Reshaping a nanobody against SufU

Our starting design is a nanobody that sits against a largely helical face of the bacterial zinc-dependent sulfurtransferase SufU, reaching it with all three CDR loops and part of its framework. Every structure and outcome here is computed, and none comes from an experiment.

The target sequence: MIDETFYEYLISRYKNLRNKGKIENADIVYEEGNPSCGDMIKIYVKLSEDKNVIEDVKFEGKGCTISQVSADILADMVKGKKIEEAKKLDKKEFISELGIELSPIRIKCALLAYKVFKMGAYGIKIDDEKI

The starting nanobody: QVQLQESGGGLVQPGGSLRLSCAASGDVPPPNIMGWYRQSPGKQRELVATITKGGLEYHVYSVKGRFTISRENAKNAWYLQMNSLKPEDTGVYYCHAPLSINNFSWGQGTQVTVSS

Co-folded model of the target and the binder:
């Protein structure tokens, strides 16, 4: 059950999205929508010159508060990591960092940025059921 | 509800530092996310910073680079190191666990006053 303090946190975080924006010369740019709720997230990843480390992550998007806050959290989680390690980010680990117990539909909204990042980083399409 | 007690506030000159502490009463699991909030005079309460149980930090733009949130999971304690304080940082600071299943209540807060 989602309570009042959860909505307070989401709204507070949503008003202070740190990673929203574009990266001009990003090494990875990928975009995906969520047909279930009409959300869209586009992720920009800038790598170090040797392409080993994630230097910056930004996102643009439209949709629910959950999908955008989740994208902002994902960006914070992967900044500074080696790209090969970040690509292996586990779905359960990501959901745990959100600290949120979500309904099945809201989980899909929360995982949109995760899906976009994984698909962009691996260069392959990932089935929603496998995320 | 779990009781939270904030401490470490005070009167400080611009450019000064304070370290706020927050402790939870009782033998409860550490929350997945803990946050510091503040309420400035005449304004609504706003988020300042959060930290996850795994140590992932988030600071709002107005305090990034000046404030550092931290936590000690073994003690169920959380901290906010505030450096380079400005008059606009004046307010009552609260800790709160917005996503905890134990429903941490809002405490009384600790007053921070930054003035000449």
């Amino acid at each position: 059950m989602i309570d009042e303090t959860f909505y307070e946190y989401l709204i507070s975080r949503y008003k202070n999205l740190r990673n929203k924006g574009k990266i001009e010369n990003a090494d990875i740019v990928y975009e995906e929508g969520n047909p279930s709720c009409g959300d869209m997230i586009k992720i920009y990843v800038k790598l170090s010159e040797d392409k080993n480390v994630i230097e910056d992550v930004k996102f643009e998007g439209k949709g629910c508060t959950i999908s955008q806050v989740s994208a902002d959290i994902l960006a914070d989680m992967v900044k500074g990591k080696k790209i090969e390690e970040a690509k292996k980010l586990d779905k359960k680990e990501f959901i745990s960092e959100l600290g949120i117990e979500l309904s099945p539909i809201r989980i899909k909204c929360a995982l949109l940025a995760y899906k976009v990042f994984k698909m962009g980083a691996y260069g392959i399409k990932i089935d929603d059921e496998k995320i | 509800q779990v009781q939270l007690q904030e401490s470490g506030g005070g009167l400080v000159q611009p450019g000064g530092s304070l370290r706020l502490s927050c402790a939870a009463s009782g033998d409860v699991p550490p929350p997945n996310i803990m946050g510091w909030y503040r309420q400035s005079p005449g304004k609504q309460r706003e988020l300042v910073a959060t930290i996850t149980k795994g140590g992932l930090e988030y600071h709002v733009y107005s305090v990034k680079g000046r404030f550092t949130i931290s936590r000690e999971n073994a003690k169920n304690a959380w901290y906010l190191q505030m450096n380079s304080l400005k008059p606009e940082d004046t307010g009552v600071y609260y800790c709160h666990a917005p996503l905890s299943i134990n429903n941490f209540s809002w405490g009384q807060g600790t007053q921070v006053t930054v003035s000449s």

Residues are numbered sequentially along each chain, not by an antibody scheme. The binder's Ile33, Thr50, Pro98 and Leu99 gather around target Tyr9. In CDR2, Thr52 hydrogen-bonds to target Glu97, Leu56 rests against target Asp76 and Met77, and Tyr58 lies along target Arg13, Asn16 and Arg18. Framework Arg45 forms a salt bridge with target Glu8. Each mutant is built on, and compared with, the best design so far, the incumbent.

We begin in CDR3 with Pro98→Arg, which is predicted to strengthen binding. Proline leans on target Tyr9 and makes a backbone hydrogen bond to Thr5. Arginine instead forms a salt bridge with target Asp3 and hydrogen-bonds to Thr5 and the Gly99 backbone. Its reach and charge probably help, although the whole binder also shifts. This mutant becomes the incumbent.

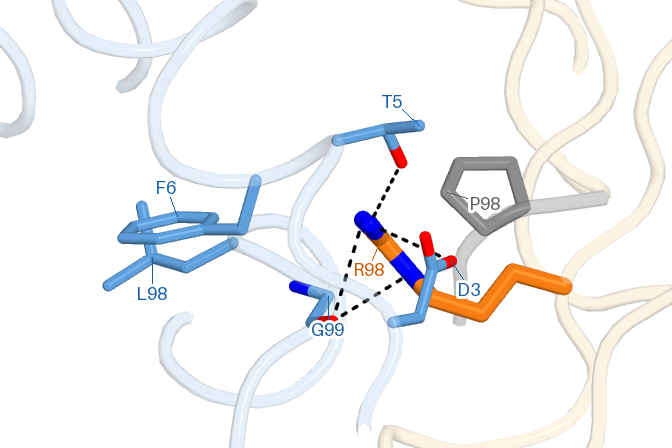
Pro98→Arg near target Asp3, Thr5 and Gly99, with the old binder laid onto the new pose, the old side chain gray, the new one orange and target residues blue. Each close-up shows one of several predicted models, with close polar atoms joined by dashes; some don't hold up in repeat predictions, and the text doesn't count them.

Thr50→Ile/Thr52→Lys/Ile101→His is expected to reduce affinity sharply. In the incumbent, Thr50 touches target Tyr9, Thr52 hydrogen-bonds to target Glu97, and Ile101 meets target Ile2, Asp3 and Glu101. The mutant cannot be placed reliably on SufU, so we have no new contacts to tell us which swap does the damage.

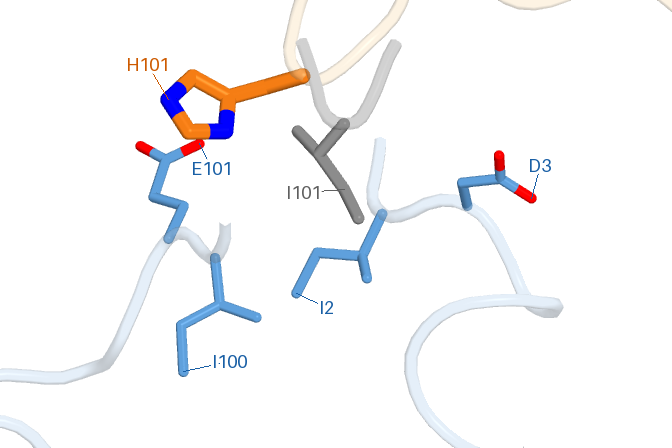
Ile101→His beside target Ile2, Asp3 and Glu101.

Tyr58→Phe/Arg98→Phe/Phe104→Asn is predicted to be beneficial. Position 58 loses its hydrogen bonds to target Ser12 but keeps a ring against Arg13 and Arg18. Position 98 trades its polar bonds for contact with target Thr5, Phe6 and Tyr9, a natural setting for an aromatic ring. In CDR3, Phe104 lies against the target's first three residues, whereas Asn104 touches target Thr5 and hydrogen-bonds to Asp3, perhaps making up for the lost salt bridge. We cannot divide the credit, and all three swaps go forward.

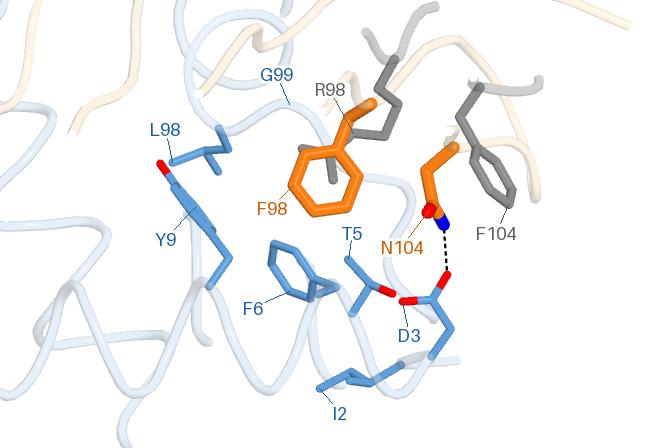
Arg98→Phe/Phe104→Asn with target Asp3, Thr5, Phe6 and Tyr9.

With Asn32→Arg/Ile33→Met/Ile101→Gly, the prediction is stronger binding. In CDR1, Asn32 only grazes target Gly99, while arginine reaches a salt bridge with target Glu101. Met33 keeps isoleucine's contacts with target Tyr9 and Gly99. The binder's Gly101 replaces a side-chain contact with a backbone hydrogen bond to target Glu101. Together they seem to suit this acidic loop better, and the incumbent takes on all three.

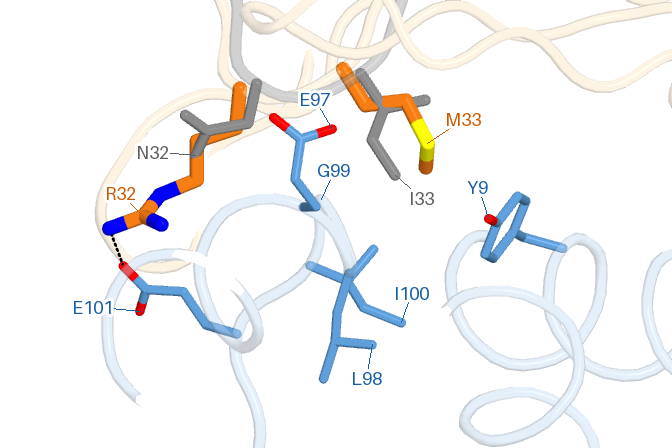
Asn32→Arg/Ile33→Met with target Tyr9, Gly99 and Glu101.

Arg32→Ile/Phe58→Ile/Phe98→Val is predicted to weaken binding greatly. It removes the charge that pairs with target Glu101, the ring along target Arg13 and Arg18, and the ring beside target Phe6 and Tyr9. Smaller branched side chains may be unable to cover those surfaces, but without a trustworthy model of the complex that remains a guess.

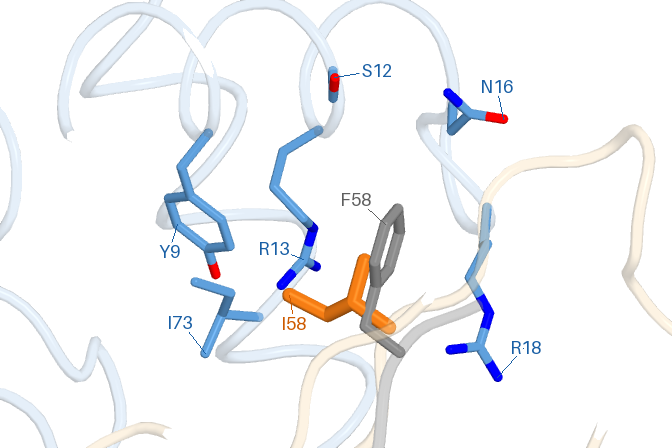
Phe58→Ile, laid onto the earlier design's pose, near target Arg13, Asn16 and Arg18.

Gly54→Tyr/Phe98→Met is predicted to be deleterious. Tyrosine in CDR2 makes fuller contact with target Glu97 than glycine does. Methionine, however, only brushes target Thr5, Gly99 and Ile100, giving up phenylalanine's contacts with Phe6 and Tyr9. That lost aromatic packing is a plausible cause, and neither swap is kept.

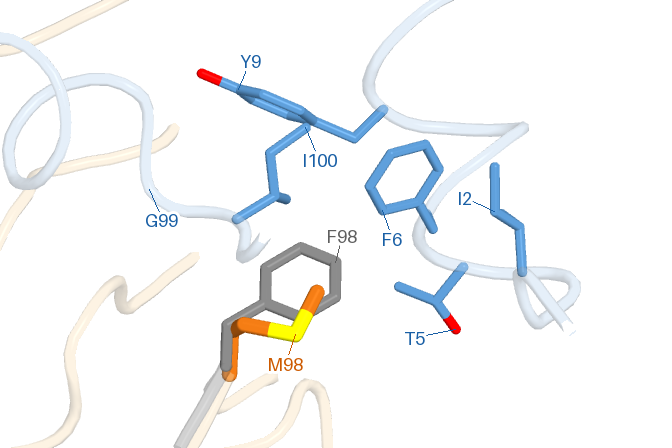
Phe98→Met among target Thr5, Phe6, Tyr9 and Ile100.

Gly54→Arg/Glu57→Ala/Asn103→Arg is expected to leave affinity about where it is. Arg54 gains a hydrogen bond to target Ser96 and rests on Glu97, while position 57 loses its backbone hydrogen bond to target Arg18. Position 103 has no lasting contact either way. Gain and loss may cancel, and the incumbent stays.

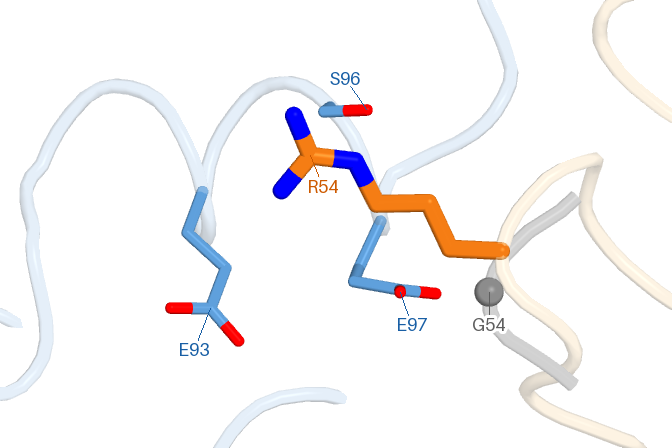
Gly54→Arg beside target Ser96 and Glu97.

For Glu57→Lys/Phe58→Arg/Phe98→Lys, predicted binding is far weaker, and no dependable bound arrangement emerges. In the incumbent, Glu57 and Phe58 both contact target Arg18, and Phe58 also meets Arg13, so positive charges here could be repelled. Lys98 also removes the ring beside target Phe6 and Tyr9. Either change could contribute.

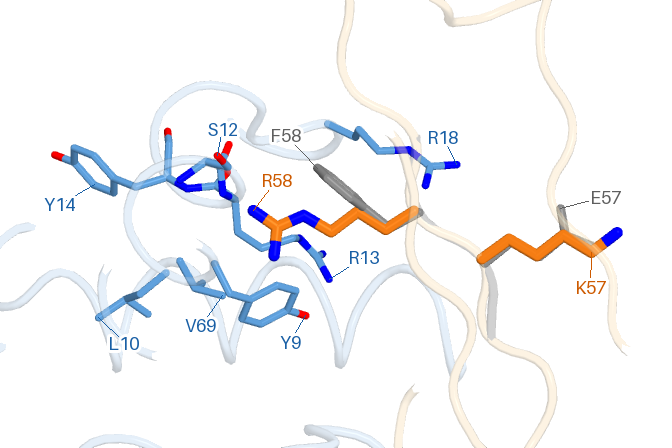
Glu57→Lys/Phe58→Arg, laid onto the earlier design's pose, near target Ser12, Arg13 and Arg18.

Leu56→His/His96→Tyr is expected to reduce affinity substantially. Leucine spans target Asp76, Met77 and Glu97, and histidine keeps only the latter two. Position 96 touches target Thr5 with either ring. Elsewhere, the binder's Arg32, Tyr37 and Phe98 lose their packing against target Glu101, Glu8 and Thr5, respectively, though Phe98 picks up Gly99. This suggests a broad loosening that we cannot pin on either swap.

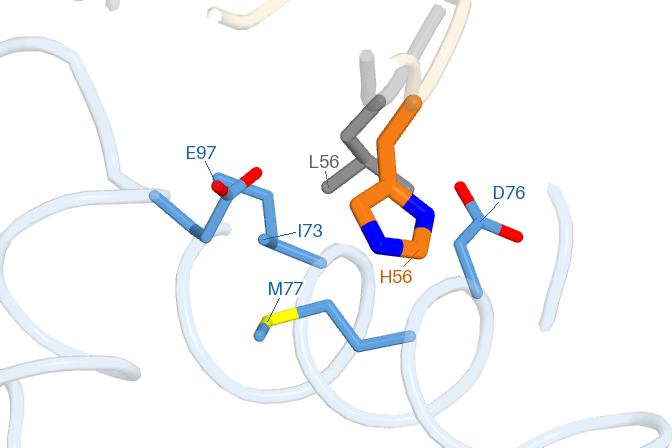
Leu56→His with target Asp76, Met77 and Glu97.

Leu56→Thr/Phe98→Leu/Asn102→Lys is predicted to be strongly deleterious. Thr56 retains only target Asp76, and Leu98 leaves the aromatic patch to touch only target Gly99. Lys102 gains a contact with target Glu101, but the binder's Arg32 loses its salt bridge there. Shrinking two packing residues at once probably costs more than the lysine returns.

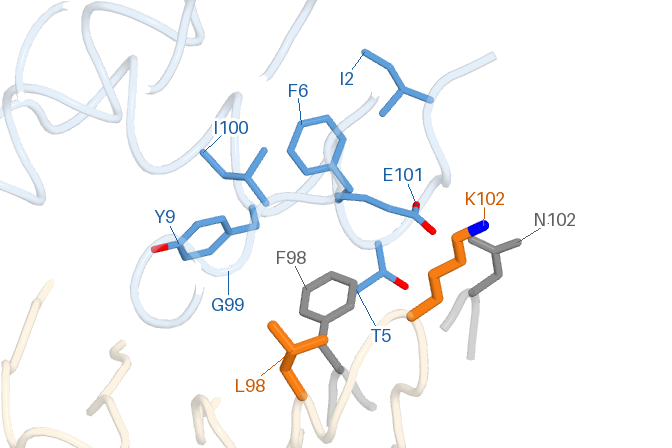
Phe98→Leu/Asn102→Lys with target Phe6, Tyr9, Gly99 and Glu101.

The single swap Ser100→Thr is predicted to be neutral. Both side chains at this CDR3 position merely skim target Glu101, so the extra methyl group apparently has little to do. Serine stays.

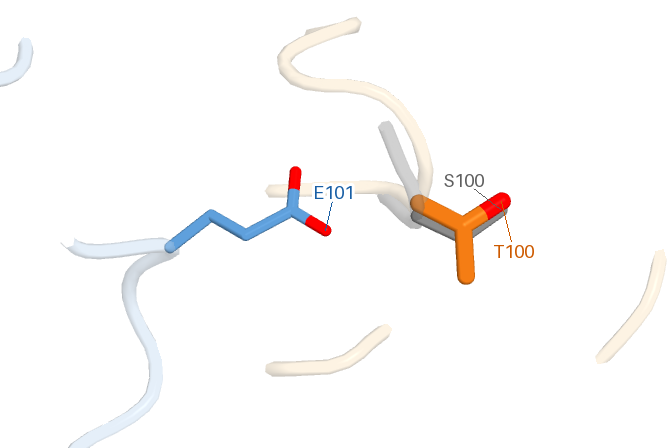
Ser100→Thr near target Glu101.

Thr52→Tyr/Asn103→Gln is predicted to weaken binding by a wide margin. In place of threonine's hydrogen bond to target Glu97, tyrosine bonds to that residue's backbone and to target Tyr9. Position 103 still has no stable partner. Meanwhile, the binder's Arg32 loses target Glu101, and Met33 loses target Gly99. The bulkier residue may be easing CDR1 off the target loop, so new hydrogen bonds need not mean a better interface.

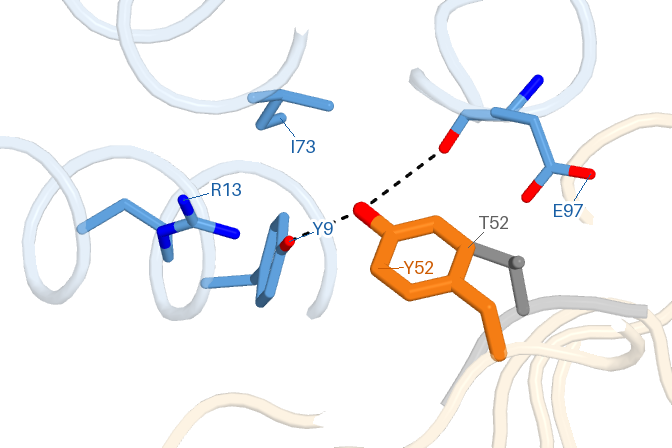
Thr52→Tyr among target Tyr9, Arg13, Ile73 and Glu97.

Thr52→Arg/Leu56→Trp/Ser100→Lys brings a large drop in expected affinity. Arg52 bonds to target Tyr9 and the Glu97 backbone, but puts its charge close to target Arg13. Trp56 keeps leucine's contacts and adds a hydrogen bond to the target's Asp76 backbone, while Lys100 finds no steady partner. Packing between CDR1 and the target loop again suffers, and Phe98 loses target Tyr9. Crowding and repulsion at position 52 are reasonable suspects.

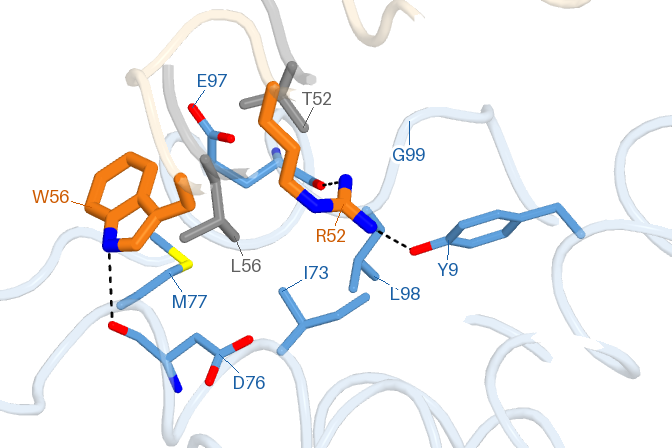
Thr52→Arg/Leu56→Trp with target Tyr9, Asp76, Met77 and Glu97.

Phe58→Trp/Phe98→Leu/Asn104→Ser makes little difference to predicted binding. Tryptophan covers the same target Arg13, Asn16 and Arg18 as phenylalanine. Leu98 keeps only target Ile100, while position 104 goes from a faint touch on target Thr5 to a hydrogen bond with Asp3. Losing the ring at 98 is thus tolerable here, perhaps because the other swaps compensate. The incumbent is unchanged.

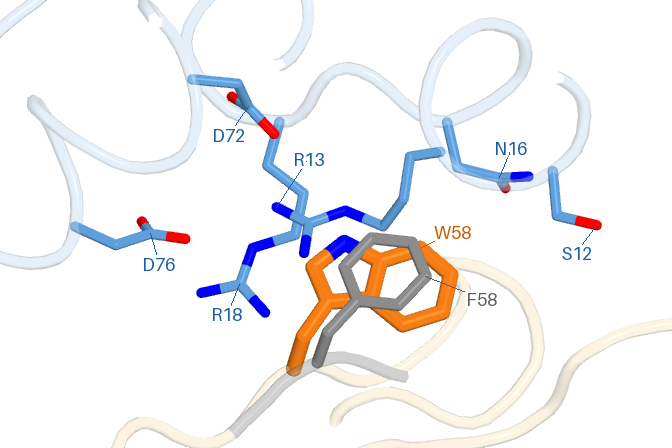
Phe58→Trp alongside target Arg13, Asn16 and Arg18.

Pro29→Ser/Pro31→Ile is expected to enhance affinity. Neither CDR1 position holds a contact with the target, before or after. Nearby, Arg32 loses its salt bridge with target Glu101 and gains a hydrogen bond to the Gly99 backbone, while the binder's Asn102 backbone now bonds to target Glu101. Removing two prolines may let the loop settle differently, though the contacts do not establish the cause. Both swaps are kept.

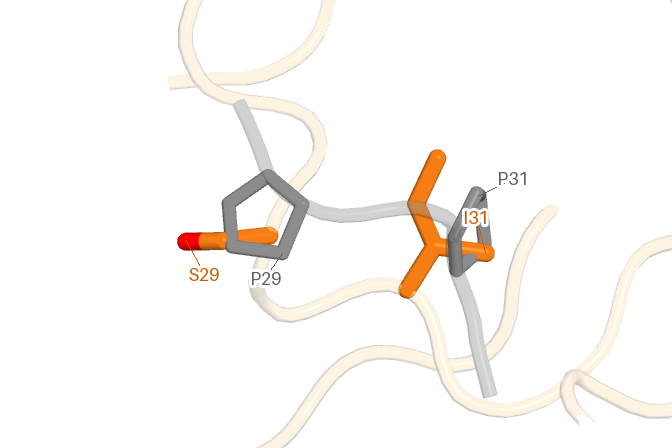
Pro29→Ser/Pro31→Ile, with no target residue close enough to be drawn.

That mutant is the best design overall, and it is predicted to bind far more strongly than the start. Its altered residues are Ser29, Ile31, Arg32, Met33, Phe58, Phe98, Gly101 and Asn104.

The final sequence: QVQLQESGGGLVQPGGSLRLSCAASGDVSPIRMMGWYRQSPGKQRELVATITKGGLEFHVYSVKGRFTISRENAKNAWYLQMNSLKPEDTGVYYCHAFLSGNNNSWGQGTQVTVSS

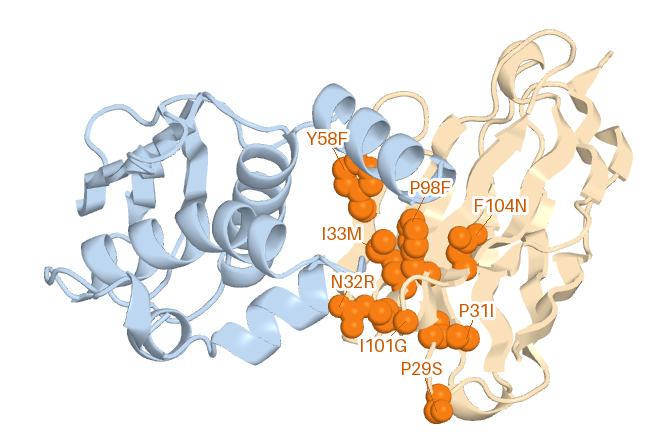
The whole final complex, with the target pale blue, the binder pale orange and the side chains that differ from the start as orange spheres.

So what does SufU want from a binder? The predictions favor an aromatic ring at binder position 98, against target Thr5, Phe6, Tyr9 and Ile100, with the binder's Met33, Leu47 and Thr50 also surrounding Tyr9. They favor another ring at 58, along target Arg13, Asn16 and Arg18, and a small polar residue at 104 to bond with target Asp3. The target loop from Gly99 to Glu101 is best met by the binder's Arg32 and the backbone of its Gly101 and Asn102, with the prolines at 29 and 31 replaced.

The predictions also favor keeping a small hydrogen-bonding threonine at 52 and leucine at 56, both against target Glu97. They argue against bulky residues at 52, added positive charge near target Arg13 and Arg18, and removing both rings at once. Because most swaps come in groups, these preferences are firmer for the combinations than for any one residue.